A binder for the archaeal CdvA-like coiled-coil domain-containing protein is modelled here against a long, helical surface, where nonpolar side chains lie among charged and polar ones. It is an 82-residue minibinder, and it covers that surface with its first and third helices. All structures and outcomes below are computed predictions, and none is an experimental measurement.

Target sequence: MSEVAIDKVVTEINGFRQRLAMLKEEYTRANRAMADKMAQLGENLTRRVRDLRDQVTNAPQNLLGLESRFMSGDIPEQEYKSTREEYRNQLQTNLRSIDEIRSLLMVMSQLEMRPGTGGSSAGQGGMAPRPSPTD

Starting binder sequence: DSSEKARKYIKELNDHLNKVRKAKTPKEAIKEIEKAQDALQKIIDAADDNDILKAVAKAVLGLVKQKKKLIKMSDEMMKRRQ

Predicted complex (target, then binder):
Amino acid sequence: MSEVAIDKVVTEINGFRQRLAMLKEEYTRANRAMADKMAQLGENLTRRVRDLRDQVTNAPQNLLGLESRFMSGDIPEQEYKSTREEYRNQLQTNLRSIDEIRSLLMVMSQLEMRPGTGGSSAGQGGMAPRPSPTD
Amino acid sequence: DSSEKARKYIKELNDHLNKVRKAKTPKEAIKEIEKAQDALQKIIDAADDNDILKAVAKAVLGLVKQKKKLIKMSDEMMKRRQ
């Protein structure tokens, strides 16, 4: 009689252990998927900021070219003023976009979890990854 | 100005995510992360024709939702440790 009750308790404990193991596996998968998506988005945003900075860096050359065409009489005053305003607006928009994307990059760094590194504050600067000689 | 609204909501998002990081209970963390989701929706709405900002904000919203899922799962695991 007590043997049957003990078997039932053992079965319930094993069921609990299996459900907890499944939850731990799901958590690990979800955490890895989030880390992968964060890395991918971070790389894309960093590349986009670099492209925008290149456009900002080229703006003086574009303006000088426009000034040269106007002074040589190649374009009328109305076209010169309109194009100059377009270049100024584009520059302002590019600078604003850089700031906005940088702000979102900071937000992404705040989403970093420390699941399995709970006692460590080092994050990516720690010794977590091991060198691998395989290609 | 839609750009000014977007910058305001990005600051709001940042503030709420700081509170998620500093939260002492899962309930507090979930409350603040839901506020961060609301701020992200405001960013998406304010982006208007800024396709890059809108796409990025939608991607970050997905990450914030995943973070909420991870917080709930971690809380469940702690409660079952007895």
């Amino acid at each position: 009689m007590s043997e049957v009750a003990i078997d039932k308790v053992v079965t319930e404990i094993n069921g609990f252990r299996q459900r907890l193991a499944m939850l731990k596996e799901e958590y690990t998968r979800a955490n890895r998927a989030m880390a992968d998506k964060m890395a991918q988005l971070g790389e894309n945003l960093t590349r986009r900021v670099r492209d925008l900075r290149d456009q900002v860096t080229n703006a003086p050359q574009n303006l000088l070219g426009l000034e040269s065409r106007f002074m040589s009489g190649d374009i009328p005053e109305q076209e010169y003023k309109s194009t100059r305003e377009e270049y100024r607006n584009q520059l302002q928009t590019n600078l604003r976009s850089i700031d906005e994307i940088r702000s979102l990059l900071m937000v992404m760094s705040q989403l970093e979890m420390r699941p399995g590194t709970g006692g460590s504050s080092a994050g990516q600067g720690g010794m977590a990854p091991r060198p691998s000689p395989t290609d | 100005d839609s750009s000014e609204k977007a910058r305001k909501y990005i600051k709001e998002l940042n503030d709420h995510l700081n509170k998620v990081r500093k939260a002492k209970t899962p309930k507090e963390a979930i409350k603040e992360i839901e506020k961060a989701q609301d701020a992200l929706q405001k960013i998406i709405d304010a982006a208007d024709d800024n396709d890059i900002l809108k796409a990025v904000a939608k991607a970050v919203l997905g990450l914030v939702k995943q973070k909420k899922k991870l917080i709930k799962m971690s809380d469940e695991m702690m409660k079952r440790r007895q």

Helix 3 of the binder runs along target residues from F16 to R48 and also meets I101, L104 and L111. Helix 1 lies against the target's stretch from R96 to L111. Each round makes one mutation in the baseline, the best design so far, and is judged against it.

Round 1. The mutation is L70H, in binder helix 3, where the leucine rests against target Y27, A30, N31 and M34. Is the variant a predicted improvement over the baseline?

Result: No, it is a step backward. The variant cannot be placed on the target with confidence, so its contacts are unknown. A flat, polar ring probably substitutes poorly for leucine on this largely nonpolar patch.

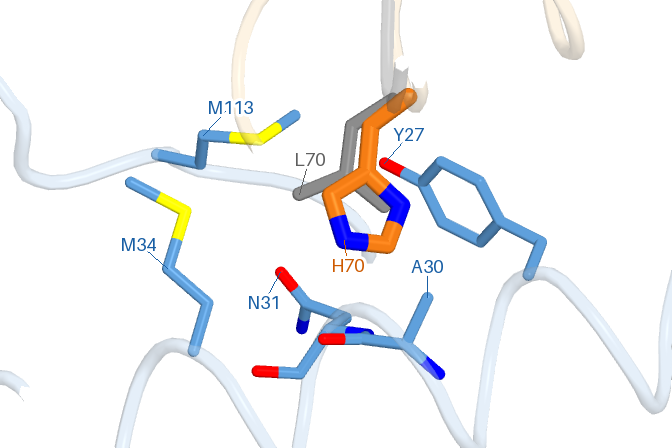
L70H is overlaid on the earlier pose near target Y27, A30, N31 and M34, with the old side chain gray, the new one orange and target residues blue. Throughout, dashed lines are the polar contacts of just the one model drawn; the discussion ignores those that don't recur across predictions.

Round 2. Binder S74, in helix 3, only grazes target Y27. Imagine a version that differs from the baseline by S74L alone: how would its predicted affinity compare?

Result: It is lower, and no reliable pose emerges. Adding nonpolar bulk beside an aromatic ring is evidently not sufficient here; leucine's short, branched shape may suit the position poorly.

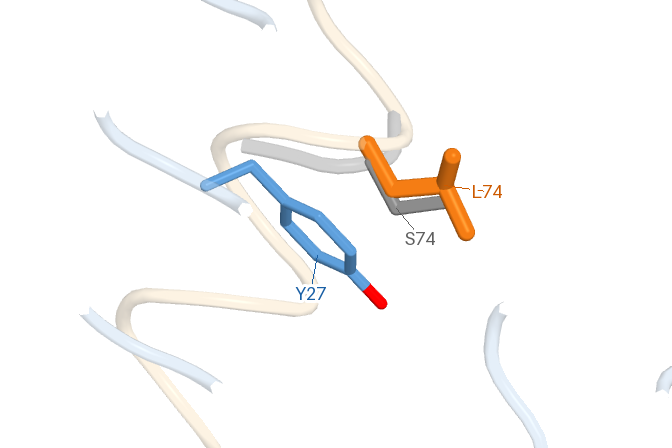
S74L is laid onto the earlier pose beside target Y27.

Round 3. In helix 1, binder L17 lies against target V107 and L111. Is predicted binding impaired by L17D?

Result: Yes, it is impaired, and the docking becomes uncertain. Aspartate would press a charge against hydrocarbon side chains that cannot compensate it for lost water, which is the likely cost.

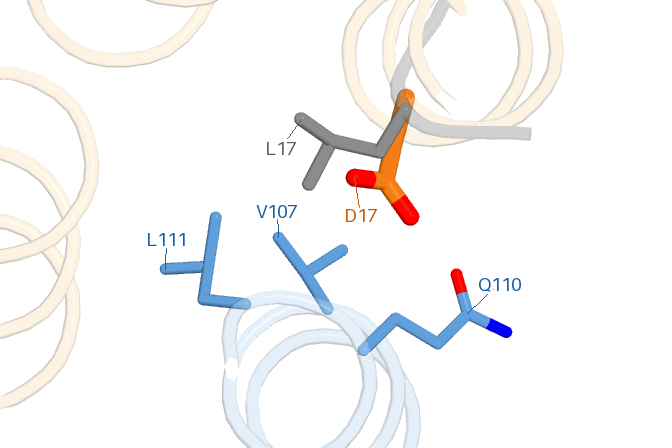
L17D is shown with target V107, Q110 and L111.

Round 4. Binder Q66, in helix 3, hydrogen-bonds to the backbone of target A30 and leans on M34. Would a Q66W variant be expected to lose grip?

Result: Yes, its predicted grip loosens, with no dependable model of the complex. The rigid indole may be too large for a space that a slender glutamine fits.

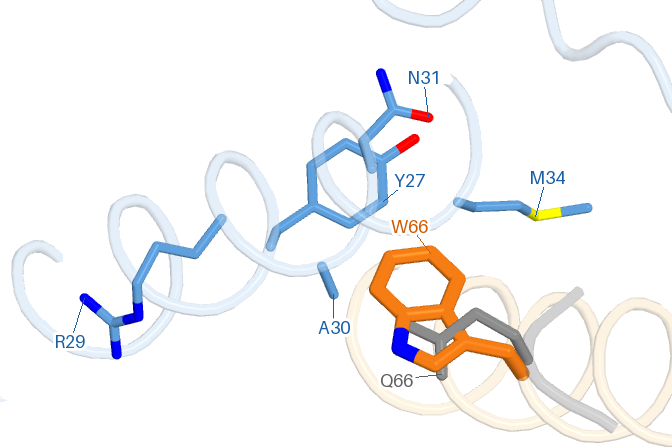
Q66W is superimposed on the earlier pose near target Y27, A30 and M34.

Round 5. L70W replaces the binder leucine that sits among target Y27, A30, N31 and M34. In which direction does it push predicted binding?

Result: Downward, and the variant's placement is doubtful. Tryptophan offers far more nonpolar surface than histidine, yet both lose to leucine, suggesting that shape matters at this site.

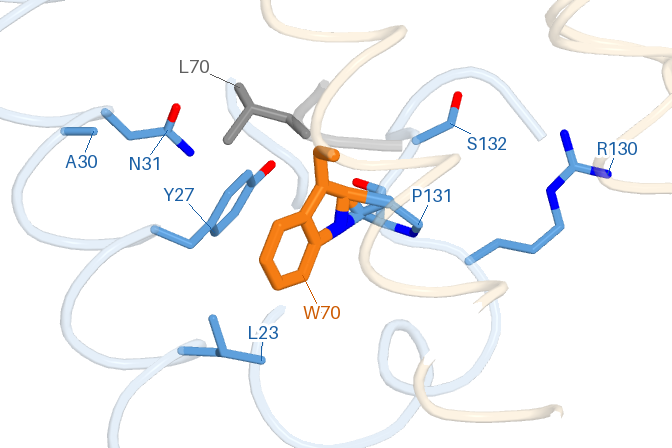
L70W appears with target Y27, A30 and N31.

Round 6. S74R puts arginine in place of the binder serine that just reaches target Y27. How would you characterise its effect on predicted binding?

Result: Favourable, and S74R enters the baseline. The arginine now lies against Y27. Its long, flexible chain and flat, charged tip can plausibly cover the ring while staying hydrated, as leucine could not. The gain comes even though binder I10 loses contact with target E100 and binder Q66 loses its hydrogen bond to target A30.

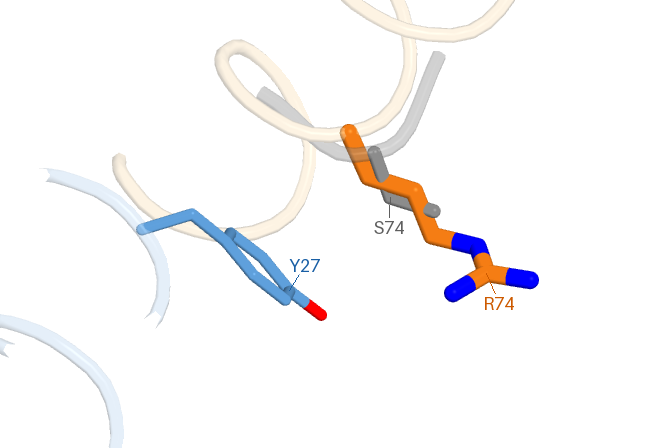
S74R is shown next to target Y27.

Round 7. In the new baseline, binder N14 in helix 1 merely brushes target V107 and Q110. Is N14F predicted to be an improvement?

Result: No, it is on par, and the asparagine stays. The phenylalanine settles against target M106, V107 and Q110, so a broader contact need not mean a better design. The contacts do not reveal why it brings no gain.

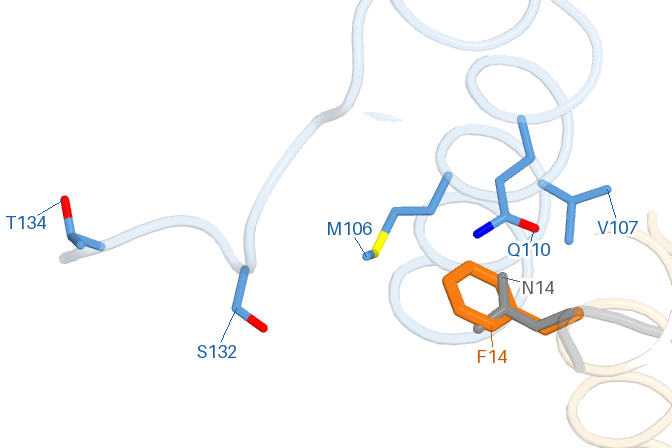
N14F is drawn with target M106, V107 and Q110.

Round 8. Imagine the baseline with only L70M added, changing the binder leucine that covers target Y27, A30, N31 and M34. How would the modelled affinity compare?

Result: It is much lower, and no trustworthy pose is found. Methionine is nonpolar and close to leucine in size, but it is unbranched and more flexible. Together with histidine and tryptophan, it points to a need for leucine's particular shape.

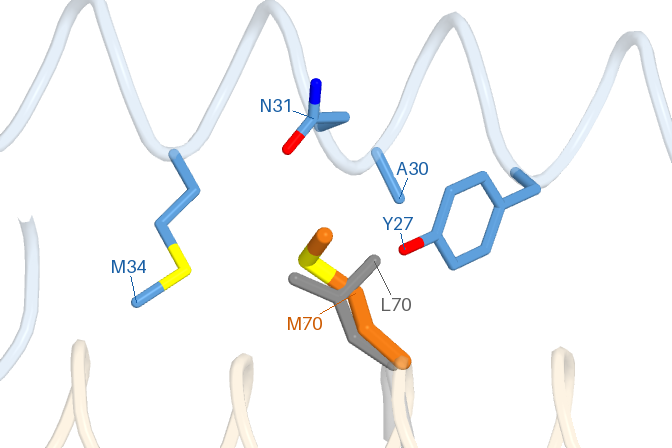
L70M is shown among target Y27, A30, N31 and M34.

Round 9. Binder M73, in helix 3, rests on target E26 and Y27. Does M73E impair computed binding?

Result: Yes, severely, and the complex is no longer modelled with confidence. Glutamate would bring a negative charge close to E26 while removing nonpolar cover from Y27, and either change could contribute.

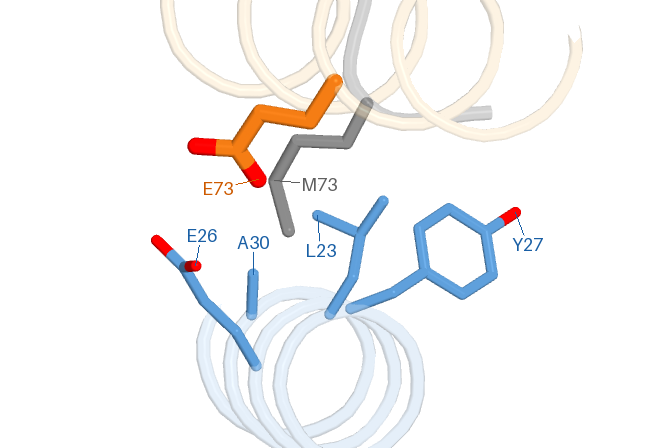
E73 of the M73E variant is overlaid on the earlier pose near target L23, E26 and Y27.

Round 10. Binder A59, in helix 3, touches target L41. If the A59M variant were made, would it be predicted to lose grip?

Result: Yes, its modelled grip loosens. The methionine still meets L41 and finds no new partner. Alanine may already fill the available gap, leaving little room for a longer chain.

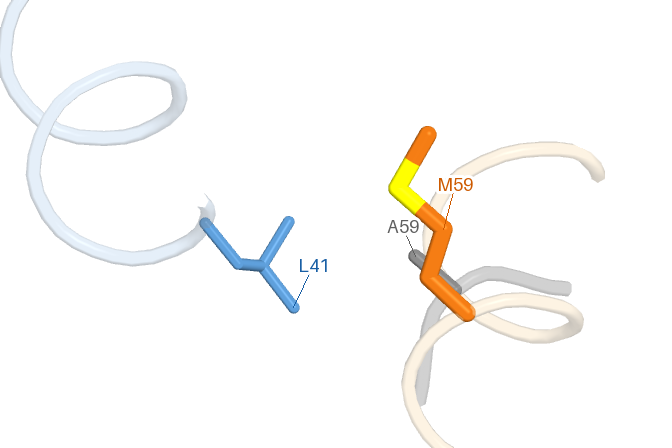
A59M is shown facing target L41.

Round 11. V64L lengthens a valine in binder helix 3 that contacts target L111. Which way does it push predicted binding?

Result: Sharply downward, with no convincing pose. Both side chains are nonpolar, so geometry is the likelier cause: leucine is longer and branches farther out, and could crowd L111 or the binder's own helices.

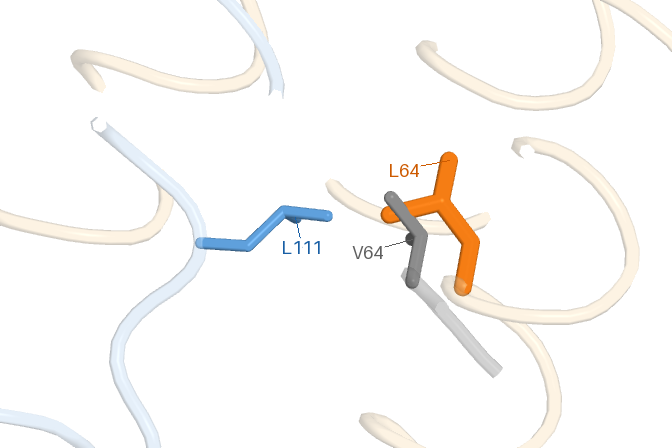
V64L is drawn beside target L111.

Round 12. Binder M77, in helix 3, lies across target L23, K24 and Y27. How would you characterise the predicted effect of M77K?

Result: Strongly unfavourable, and the binding mode becomes uncertain. Lysine is long and flexible like methionine, but its charge would sit near target K24 and over a nonpolar patch, probably an unwelcome setting on both counts.

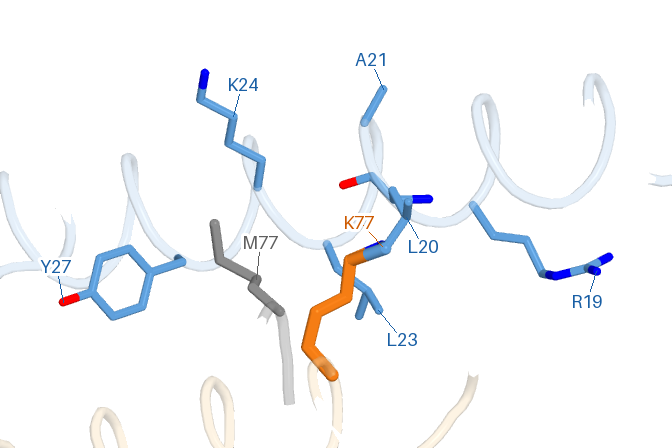
M77K appears with target L20, L23, K24 and Y27.

Round 13. Binder V56, in helix 3, nestles against target L45 and L104. Is V56S an improvement in predicted binding?

Result: Yes, it is an improvement, and V56S joins S74R in the baseline. The serine makes only glancing contact with the same leucines, so the contacts do not explain the gain. A smaller side chain might let the helices settle more comfortably, but that is conjecture.

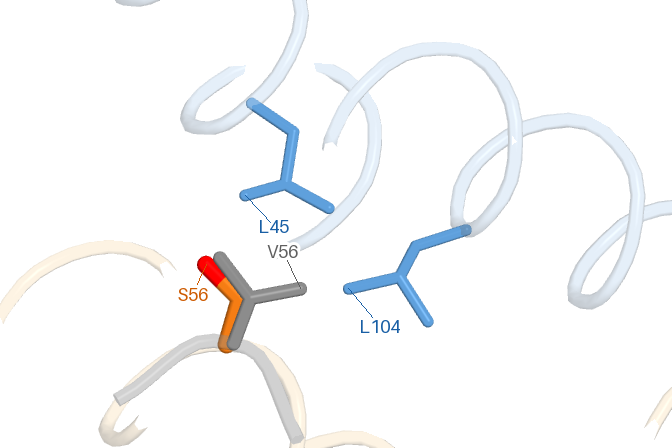
V56S is shown with target L45 and L104.

Round 14. With serine now at position 56, binder V64 still contacts target L111. Imagine V64L on this baseline: how would its expected affinity compare?

Result: It is far lower, again without a reliable pose. The same loss in both backgrounds supports the inference that position 64 needs valine's compact shape.

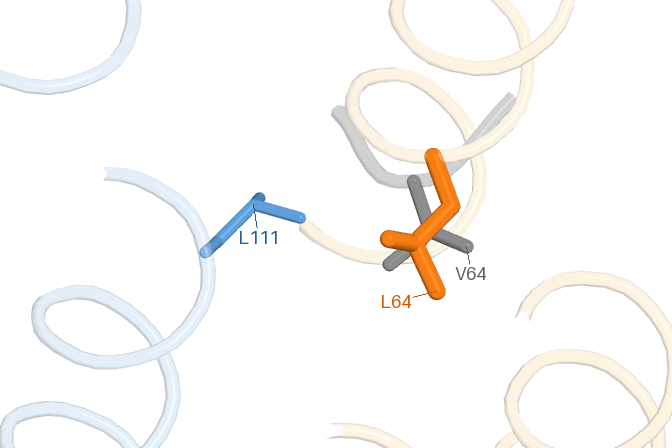
V64L is laid onto the earlier pose next to target L111.

Round 15. A59L exchanges the binder alanine facing target L41 for leucine. Is predicted binding impaired?

Result: Yes, it is impaired. The leucine keeps the contact with L41, and farther along the helix binder R80 gains one with target L23, without offsetting the loss. As with methionine, excess bulk is the probable reason.

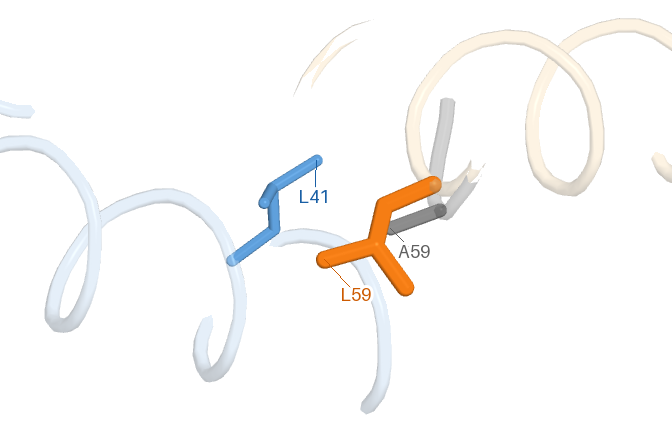
A59L is drawn opposite target L41.

Round 16. A59I places isoleucine at that same binder position, where alanine touches target L41. Would this variant be expected to lose grip?

Result: Yes, its predicted grip loosens greatly, although the isoleucine still meets L41. Isoleucine branches right beside the backbone, so its bulk may be even harder to steer out of a tight gap than that of leucine or methionine.

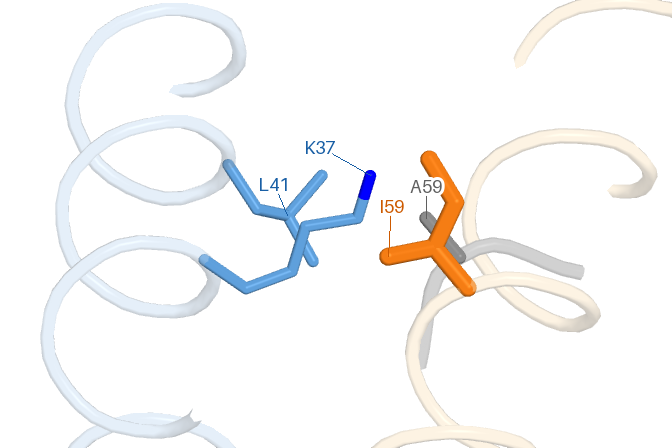
A59I is shown with target K37 and L41.

Round 17. Near the start of helix 3, binder I52 sits against target R48 and I101. In which direction does I52Y push computed binding?

Result: Strongly upward, and I52Y is carried forward. The tyrosine keeps those partners, adds target L45, and hydrogen-bonds to both the side chain and backbone of target N44. A ring tipped with a hydroxyl seems well matched to a nonpolar site with a polar rim. Elsewhere, binder L63 gains contact with target M108, while binder S3 loses contact with target R96.

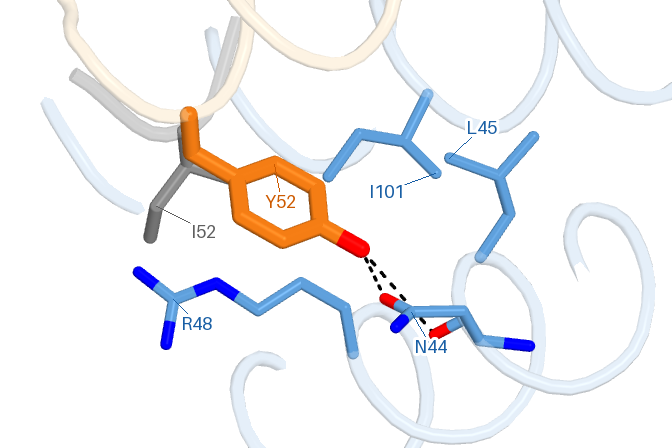
I52Y is shown among target N44, L45, R48 and I101.

Round 18. Binder L63, midway along helix 3, is surrounded by target M34, K37, M38 and M108. How would you characterise the effect of L63Q on predicted binding?

Result: Very unfavourable, and the variant cannot be docked with confidence. Glutamine is of similar size, but its amide would probably lack hydrogen-bond partners in this methionine-rich pocket.

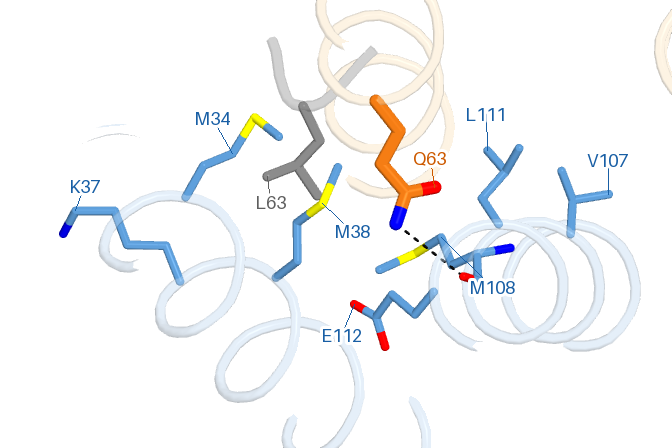
L63Q appears with target M34, K37, M38 and M108.

Round 19. A59S adds a hydroxyl to the binder alanine that touches target L41. Is it a predicted improvement over the baseline?

Result: No, it is on par, and alanine is retained. Serine keeps the L41 contact, while binder K67 no longer rests against target L111. Since serine is tolerated and the larger nonpolar residues are not, size appears to matter more than polarity here.

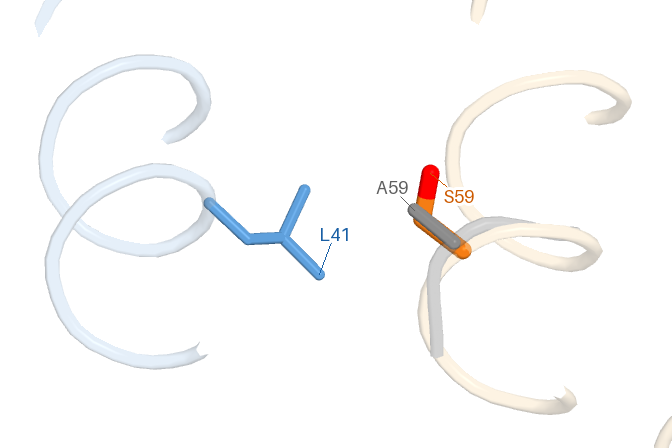
A59S is shown beside target L41.

The best design overall carries S74R, V56S and I52Y. It is predicted to bind far better than the starting design, and its interface is modelled with confidence.

Final binder sequence: DSSEKARKYIKELNDHLNKVRKAKTPKEAIKEIEKAQDALQKIIDAADDNDYLKASAKAVLGLVKQKKKLIKMRDEMMKRRQ

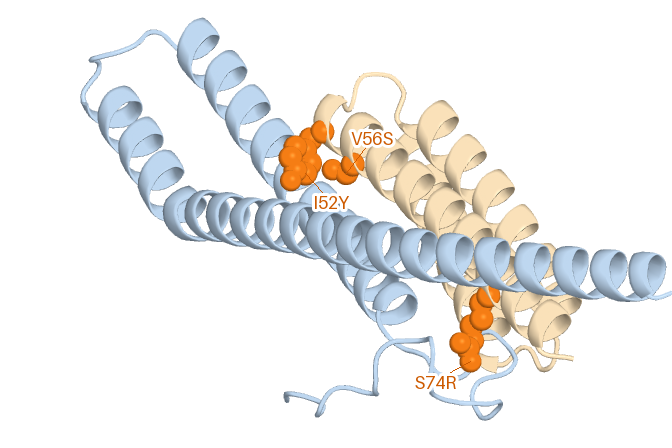
The whole final complex shows the target in pale blue, the binder in pale orange and the side chains that differ from the start as orange spheres.

For this target, the predictions favor a closely fitted nonpolar strip along binder helix 3: L63 in the target's methionine pocket, V64 against target L111, L70 between target Y27 and M34, and M73 and M77 over target L23 and Y27. From helix 1, L17 adds cover for target V107 and L111, while position 14 accepts either asparagine or phenylalanine.

Toward the ends of that strip, they favor side chains that combine a flat surface with a polar tip: tyrosine at binder position 52, hydrogen-bonding to target N44, and arginine at 74, lying on target Y27. Opposite target L41 and L45, small residues do best, with alanine or serine at 59 and serine at 56.

The predictions argue against aspartate at binder position 17, glutamine at 63, glutamate at 73 and lysine at 77, each of which puts a polar or charged group in place of a nonpolar contact. They also disfavor extra bulk at 59, 64 and 66, leucine at 74, and every tested replacement of L70. Added hydrophobic surface seems to help only where its shape fits the target.